# A helical minibinder against a putative Se/S carrier protein

The site on this target, a putative Se/S carrier protein-like domain-containing protein from Eubacteriales, posed a problem of mixed chemistry. Methionines, a valine and a proline offered nonpolar surface, while threonines and charged side chains close by needed polar partners. A 78-residue minibinder had to cover the first without stranding the second. All structures and binding outcomes here are computational predictions, and none came from an experiment.

Target sequence: MREKKLRIVVVFNTTTDAMAAEVCLKKHKVEGRLIPLPSEISAGCGMSWSSPPDLSEEIEEILKTEGIRYENIYTVYM

Starting binder sequence: HHHHNEEEEIEEEEEEFVERVMMAYRLMLKEIIQILKEGKGSPEARAEVRKTFRYFIIWLQLQIEELREAVEEIEQQQ

This is the structural model for those sequences.
Amino acid sequence: MREKKLRIVVVFNTTTDAMAAEVCLKKHKVEGRLIPLPSEISAGCGMSWSSPPDLSEEIEEILKTEGIRYENIYTVYM
Amino acid sequence: HHHHNEEEEIEEEEEEFVERVMMAYRLMLKEIIQILKEGKGSPEARAEVRKTFRYFIIWLQLQIEELREAVEEIEQQQ
Repeated sequence: MREKKLRIVVVFNTTTDAMAAEVCLKKHKVEGRLIPLPSEISAGCGMSWSSPPDLSEEIEEILKTEGIRYENIYTVYM
Repeated sequence: HHHHNEEEEIEEEEEEFVERVMMAYRLMLKEIIQILKEGKGSPEARAEVRKTFRYFIIWLQLQIEELREAVEEIEQQQ
């Protein structure tokens, strides 16, 4: 059985924003990937970006600079 | 050579790829339908649909490259 880890989850308003975010974050070599929106989160579109927990400030700065919108960032065990 | 499960590992990568792409595609179509309904065929709505589709294509190219790299990595573990 895999041990759960603390992760951040970036939630988007649209699929377009989510896809644009993955392309952008991967270009900046940010560790992470799009995942299905975790069931405990009831807002946003059906795709979200998941990363190690210490990257939230870096991700926020990159998305802001590139003009990519997001709804919120959550901390989740998964 | 009985410790190799390369075909099974590659099939798992291919299945994950298909699942991710199919999920993203269904979400993209839902988003396009909503854009067209709300925009009532306006030039702005049509431009937004083209943008959504362009991001899906760019995102798909990223998924294809990541699959190719994953398969190559599995093959090099011999």

The binder's first helix lay across target P36, G46 and M47 and reached the threonines T14, T15 and T16. Its second helix ran along the target helix bearing M19, A20, E22, V23 and K26. Substitutions always refer to the binder, and each step was made on the current lead and compared with it.

## The charged rim and the two helical faces

In step 1, the predicted outcome for E16R/R20I/L62P/Q63R was a large loss against the starting design. The variant had no reliable pose. Originally, binder E16 and R20 formed salt bridges with target R33 and E22, binder L62 rested on target E22, V23 and K26, and binder Q63 hydrogen-bonded to E22. Reversing a charge, deleting another and putting proline in a helix were all plausible causes.

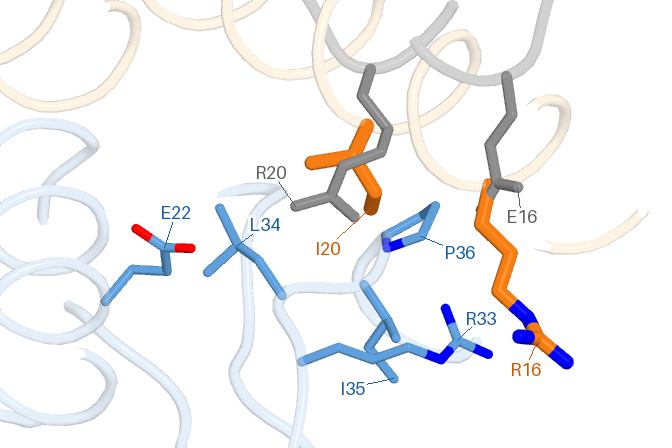
Binder R20I and E16R near target E22, R33, L34, I35 and P36, with old side chains gray, new ones orange and target residues blue. In every panel, a dashed line is a polar contact in that particular model; the text goes by what most predictions agree on, which may be fewer bonds.

Step 2, A24F/E31M/I58T/E66G, greatly weakened the predicted interaction. Again the binder could not be placed with confidence. Binder A24 and I58 had covered target M47 and V23, binder E31 had hydrogen-bonded to target T15 and T16, and binder E66 had paired with target K26. Methionine and glycine could not replace those polar contacts, though no single substitution could be blamed.

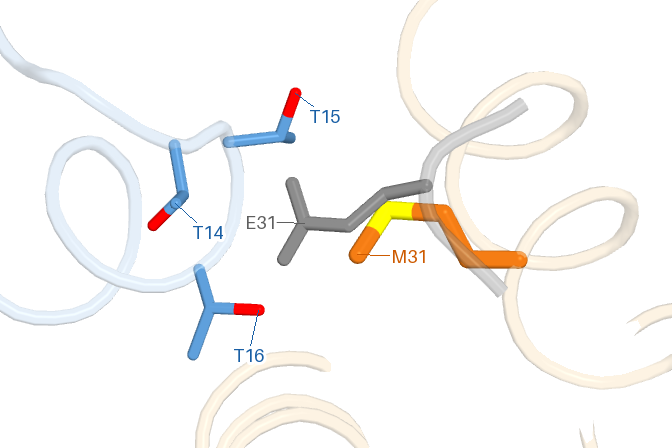
Binder E31M beside target T14, T15 and T16, with the variant laid onto the earlier design's pose.

The L27F/Y55S/L62Q/E66D variant of step 3 was predicted to bind worse. At binder position 27, phenylalanine kept target G46 and M47 but lost T15. Serine at 55 kept target T16 but lost A20, and glutamine at 62 only grazed target V23. Aspartate at 66 preserved the salt bridge to target K26. Thinner nonpolar coverage, along with three hydrogen bonds lost elsewhere, probably accounted for the decline.

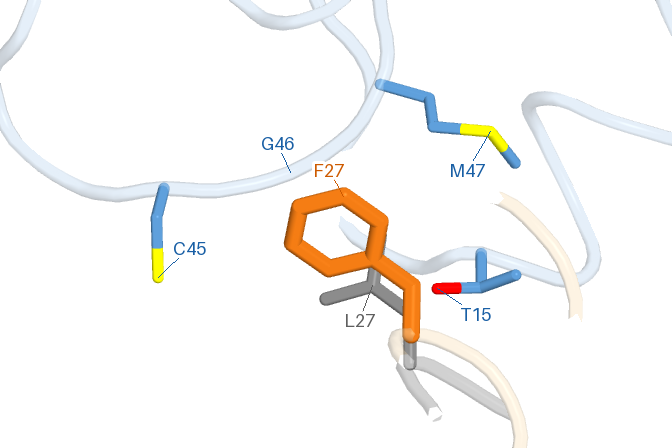
Binder L27F beside target T15, C45, G46 and M47.

In step 4, the E16W/M23F/I58V/Q63R variant lost much of its predicted affinity. No dependable pose emerged. The substitutions removed the acid facing target R33 and the amide bonded to target E22, and they reshaped the side chains covering target P36, M47 and V23. Their separate effects could not be told apart.

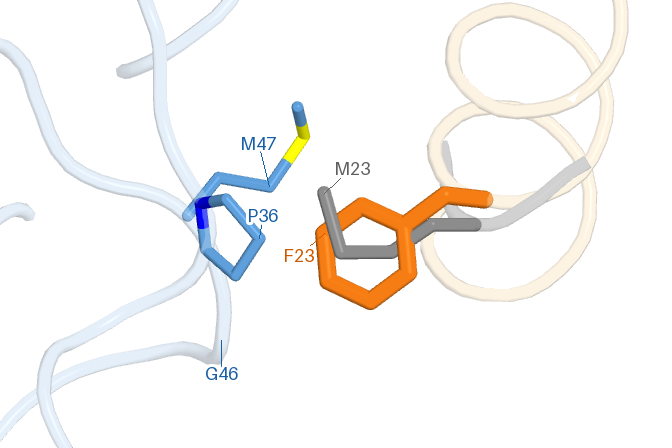
Binder M23F beside target P36, G46 and M47.

## The first helix, on and off the contact face

For I33A in step 5, the computed outcome was a gain, and the variant became the current lead. Neither isoleucine nor alanine at this binder position made steady contact with the target, so the contacts did not explain it. Alanine favors helices, which may have helped the binder hold its shape.

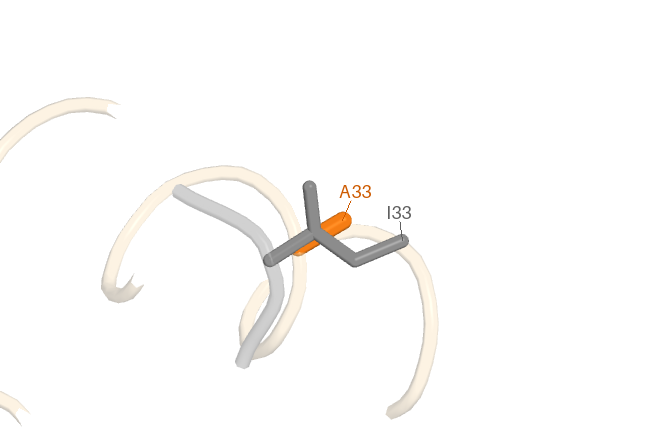
Binder I33A, with no target residue close enough to be drawn.

Step 6, R20V/A24L/E31Q/F56W, sharply weakened the modelled interaction. Binder V20 found nonpolar contacts with target I35, P36 and M47, but gave up the arginine's salt bridge to E22 and hydrogen bond to the L34 backbone. Binder L24 added target L34 to its M47 contact, and binder W56 stayed on target M19. Binder Q31 lost the packing on target T14 and T15 and the bond to the T15 side chain, while binder Q63 let go of target E22. The added packing apparently did not repay the lost polar contacts.

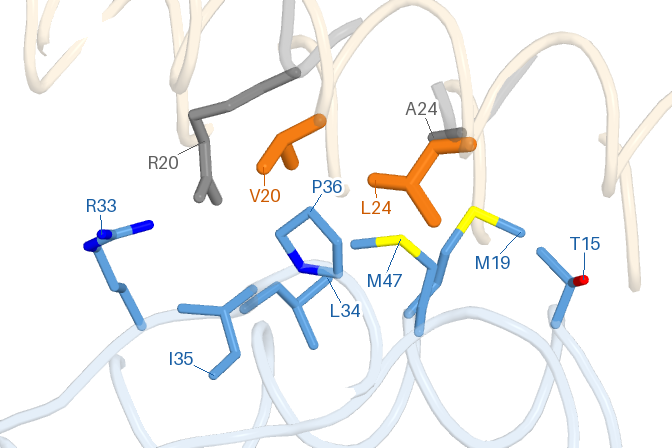
Binder R20V and A24L among target T15, M19, R33, L34, I35, P36 and M47.

The M23R variant of step 7 was predicted to bind about as well as the current lead and was not kept. Methionine had lain on target P36 and M47, whereas arginine touched only P36. Its long carbon chain could plausibly cover the proline while the charged tip stayed in water.

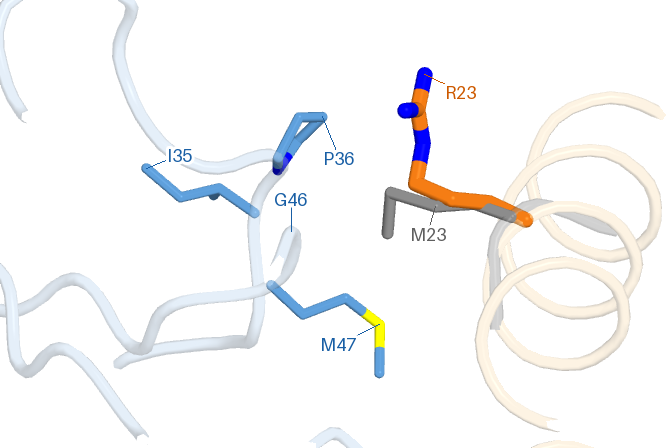
Binder M23R near target I35, P36, G46 and M47.

## The nonpolar center and the threonine patch

In step 8, the L27F/Y55W/F56L/L62F variant suffered a steep drop in predicted affinity. It had no trustworthy pose. The original four side chains had covered much of the site, from target G46 and M47 through M19 and A20 to V23. Every replacement was hydrophobic and three were larger, which suggested that shape mattered as well as greasiness.

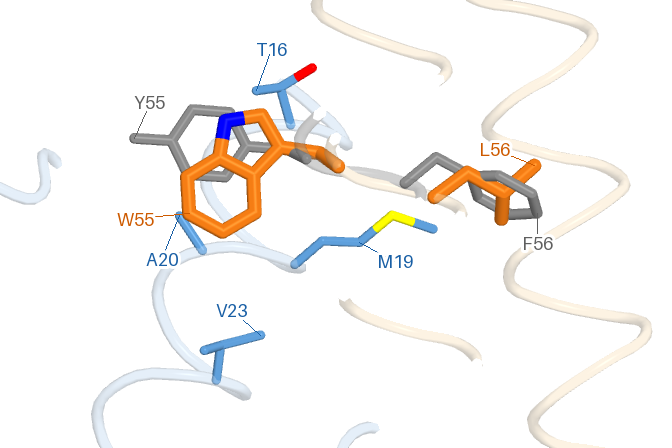
Binder Y55W and F56L facing target T16, M19, A20 and V23.

The predicted result of E31N alone, in step 9, was a large loss. The glutamate had packed against target T14 and T15 and hydrogen-bonded to both the backbone and side chains of T15 and T16. Asparagine only brushed these residues, and binder R20 also lost its bond to the target L34 backbone. An acid is well suited to backbone NH groups and hydroxyls at the start of a helix, and the shorter, neutral amide probably lacked both the reach and the charge.

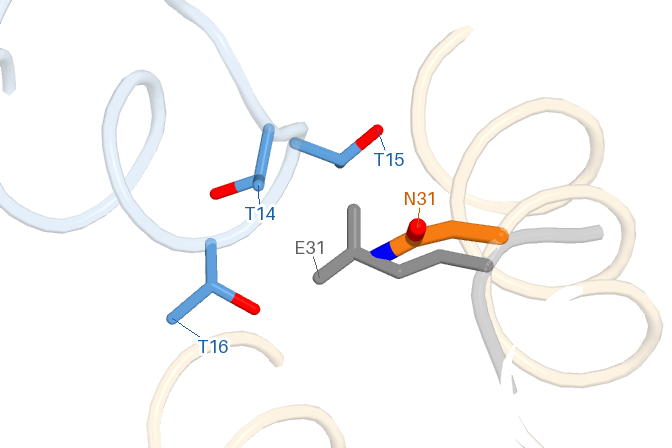
Binder E31N beside target T14, T15 and T16.

Step 10, L62F, weakened the predicted interaction severely. Leucine had fitted against target E22, V23 and K26. Phenylalanine kept the latter two but lost E22, and nearby binder I58 came off target V23. The rigid ring seemed to disturb the way the second helix sat on the target.

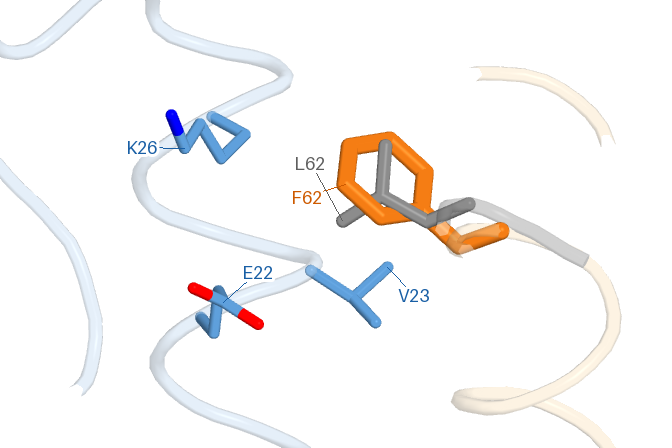
Binder L62F against target E22, V23 and K26.

The L27K variant of step 11 was predicted to bind far worse. Lysine kept the contacts with target G46 and M47 and added a hydrogen bond to the G46 backbone. However, it lost target T15, and binder E31 lost both its bonds to target T16. One new hydrogen bond was probably poor compensation for placing a charge on a nonpolar patch and unsettling the glutamate.

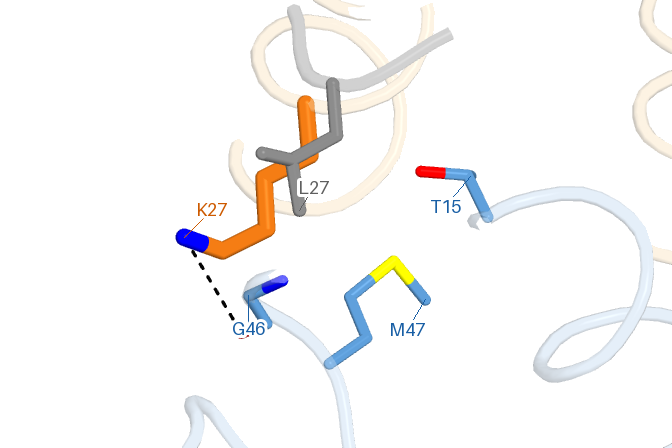
Binder L27K beside target T15, G46 and M47.

## The edge by target R33 and the surface around target M19

In step 12, the E16P variant lost a great deal of predicted affinity. Proline made no steady target contact, so the salt bridge to target R33 disappeared. One turn along, binder R20 also lost its links to target E22 and the L34 backbone. Proline cannot donate a backbone hydrogen bond, and a distorted first helix may have mattered more than the missing charge.

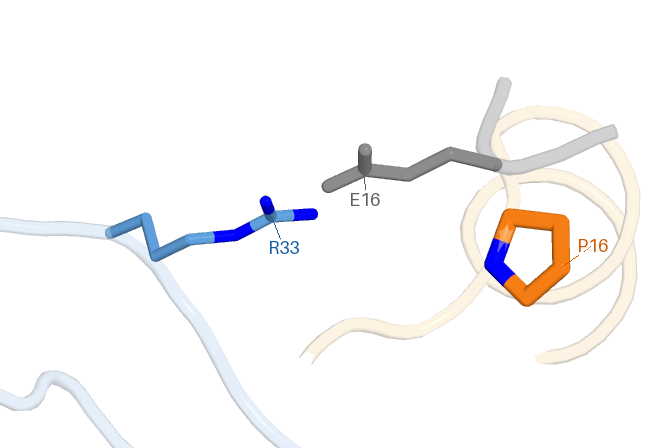
Binder E16P near target R33.

For Y55I in step 13, the predicted outcome was a gain, making this the current lead. Tyrosine had rested on target T16 and A20, and isoleucine kept both while adding M19. A side chain without the hydroxyl, and able to reach the methionine, likely suited this largely nonpolar surface better.

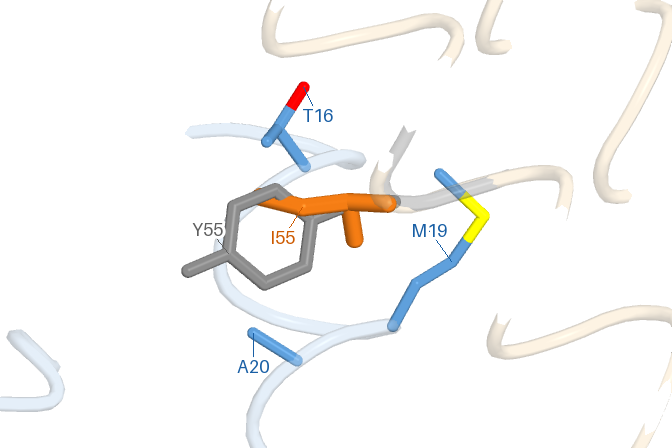
Binder Y55I against target T16, M19 and A20.

Step 14, E14I/M23R/A24V/M28A, strengthened the predicted interaction, and all four substitutions were carried forward. Binder V24 touched target M19 as well as M47, where alanine had reached only M47. Binder R23 lay on target P36 and M47, A28 grazed target T15 and M19, and I14 stayed off the interface. Binder E31 picked up a hydrogen bond to target T15, and binder W59 gained packing on target E22.

The salt bridges from binder E16 and R20 vanished, so neither appeared essential. Better filling between the two target methionines was a reasonable explanation for the gain, but A24V was never tried alone.

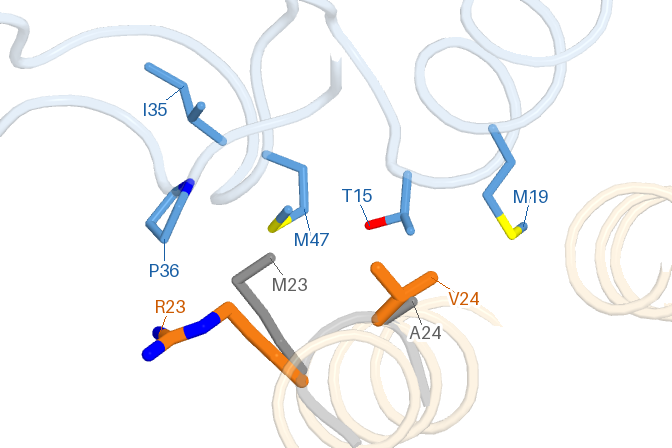
Binder M23R and A24V among target T15, M19, I35, P36 and M47.

The I55W variant of step 15 was predicted to bind about as well, and isoleucine stayed. In the current lead it touched target M19 and A20. Tryptophan added T16 and V23, and binder K51 also met target T16. The position evidently had room for a large ring, although the wider contact brought no clear benefit.

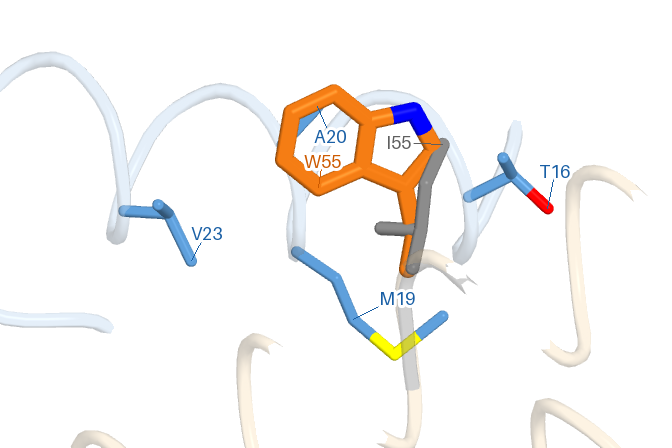
Binder I55W against target T16, M19, A20 and V23.

In step 16, the V24T variant shed much of its predicted affinity. Threonine kept target M19 but lost M47. It has nearly the shape of valine, with a hydroxyl in place of one methyl, so the likely cost was setting a polar group between two methionines.

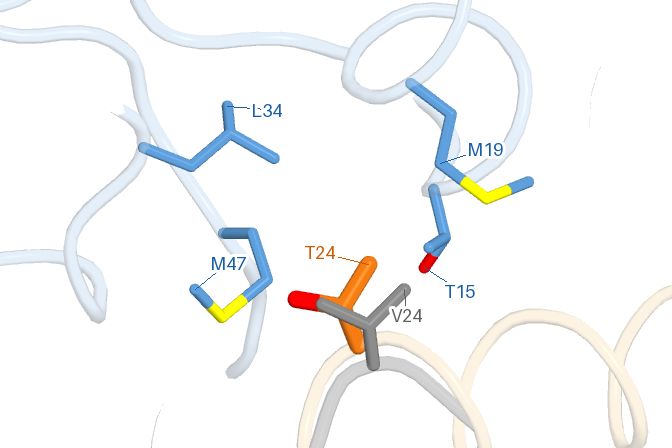
Binder V24T among target T15, M19, L34 and M47.

## The flanks of the site and the outer surface

The computed outcome of step 17, R23M/E31N/I55V/L62I, was a large loss. Binder M23 kept target P36 and M47, and binder V55 covered target T16, M19 and A20. Binder N31 retained just a hydrogen bond to target T16, binder I62 touched only target V23, and binder L27 slipped off target T15. Binder R20 regained its salt bridge to target E22, which did not rescue the variant. E31N was the leading suspect, having been so costly alone, but L62I may have contributed.

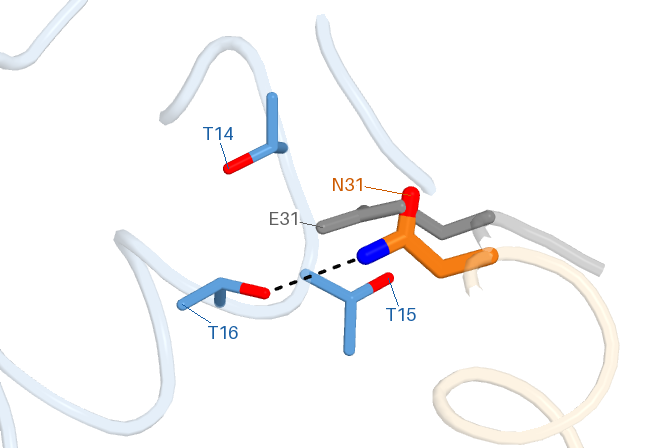
Binder E31N near target T14, T15 and T16.

Step 18, E15R/R23L/E48Q/Q78N, left the predicted interaction about where it was, and the current lead stood. Binder L23 covered target P36 and M47 as arginine had. Binder Q48 only skimmed target T16, and positions 15 and 78 made no steady contact. This fitted the idea that position 23 mainly supplied a carbon chain.

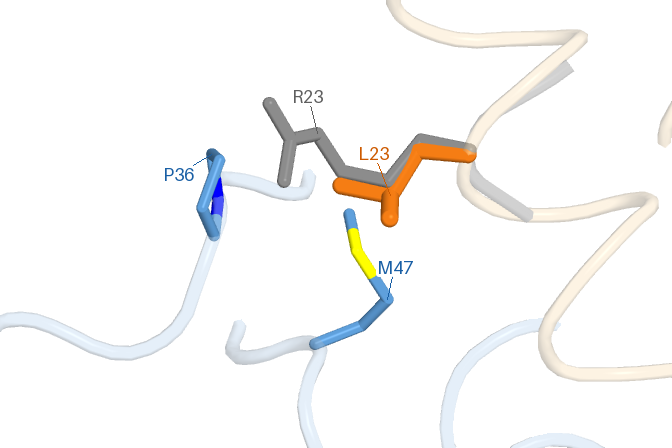
Binder R23L against target P36 and M47.

The R50K variant of step 19 was predicted to bind about equally well and was not adopted. Neither side chain, on the binder's second helix, made steady contact with the target, and the exchange preserved the positive charge.

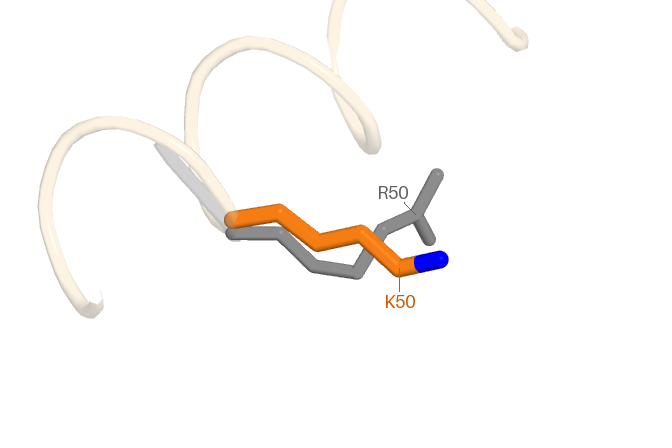
Binder R50K, with no target residue near enough to be drawn.

## The resulting design and what the target wants

The best design was that of step 14, carrying E14I/M23R/A24V/M28A/I33A/Y55I. It was predicted to bind far better than the starting design, with a confidently modelled interface.

Final binder sequence: HHHHNEEEEIEEEIEEFVERVMRVYRLALKEIAQILKEGKGSPEARAEVRKTFRIFIIWLQLQIEELREAVEEIEQQQ

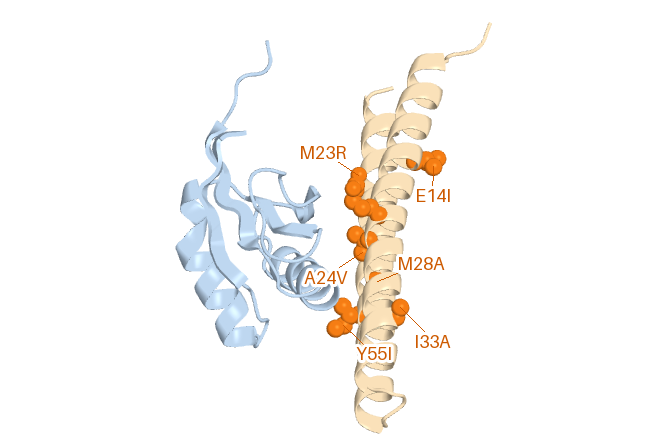
The whole final complex, with the target pale blue, the binder pale orange and the side chains that differ from the start shown as orange spheres.

The predictions favored a closely fitted nonpolar center with a polar anchor beside it. The anchor was glutamate at binder position 31, bonded to target T15 and T16. The center called for valine at binder 24 between target M19 and M47, leucine at 27 over target T15, G46 and M47, and leucine at 62 against target E22, V23 and K26. Binder 55 did well with isoleucine or tryptophan reaching target M19, while binder 23 accepted methionine, arginine or leucine over target P36.

Other contacts persisted in the best model but were never tested singly. Binder F56, I58 and W59 covered target M19 and V23, and binder W59 and Q63 hydrogen-bonded to target E22. Binder T52 bonded to target T16, R20 to the target L34 backbone, and E66 paired with target K26.

The predictions argued against shortening and neutralizing the acid at binder 31, putting a polar or charged group at 24 or 27, placing an aromatic ring at 62, or introducing proline into the interface helices. Extra contacts did not reliably improve predicted binding, least of all when the glutamate's hold on the target threonines loosened.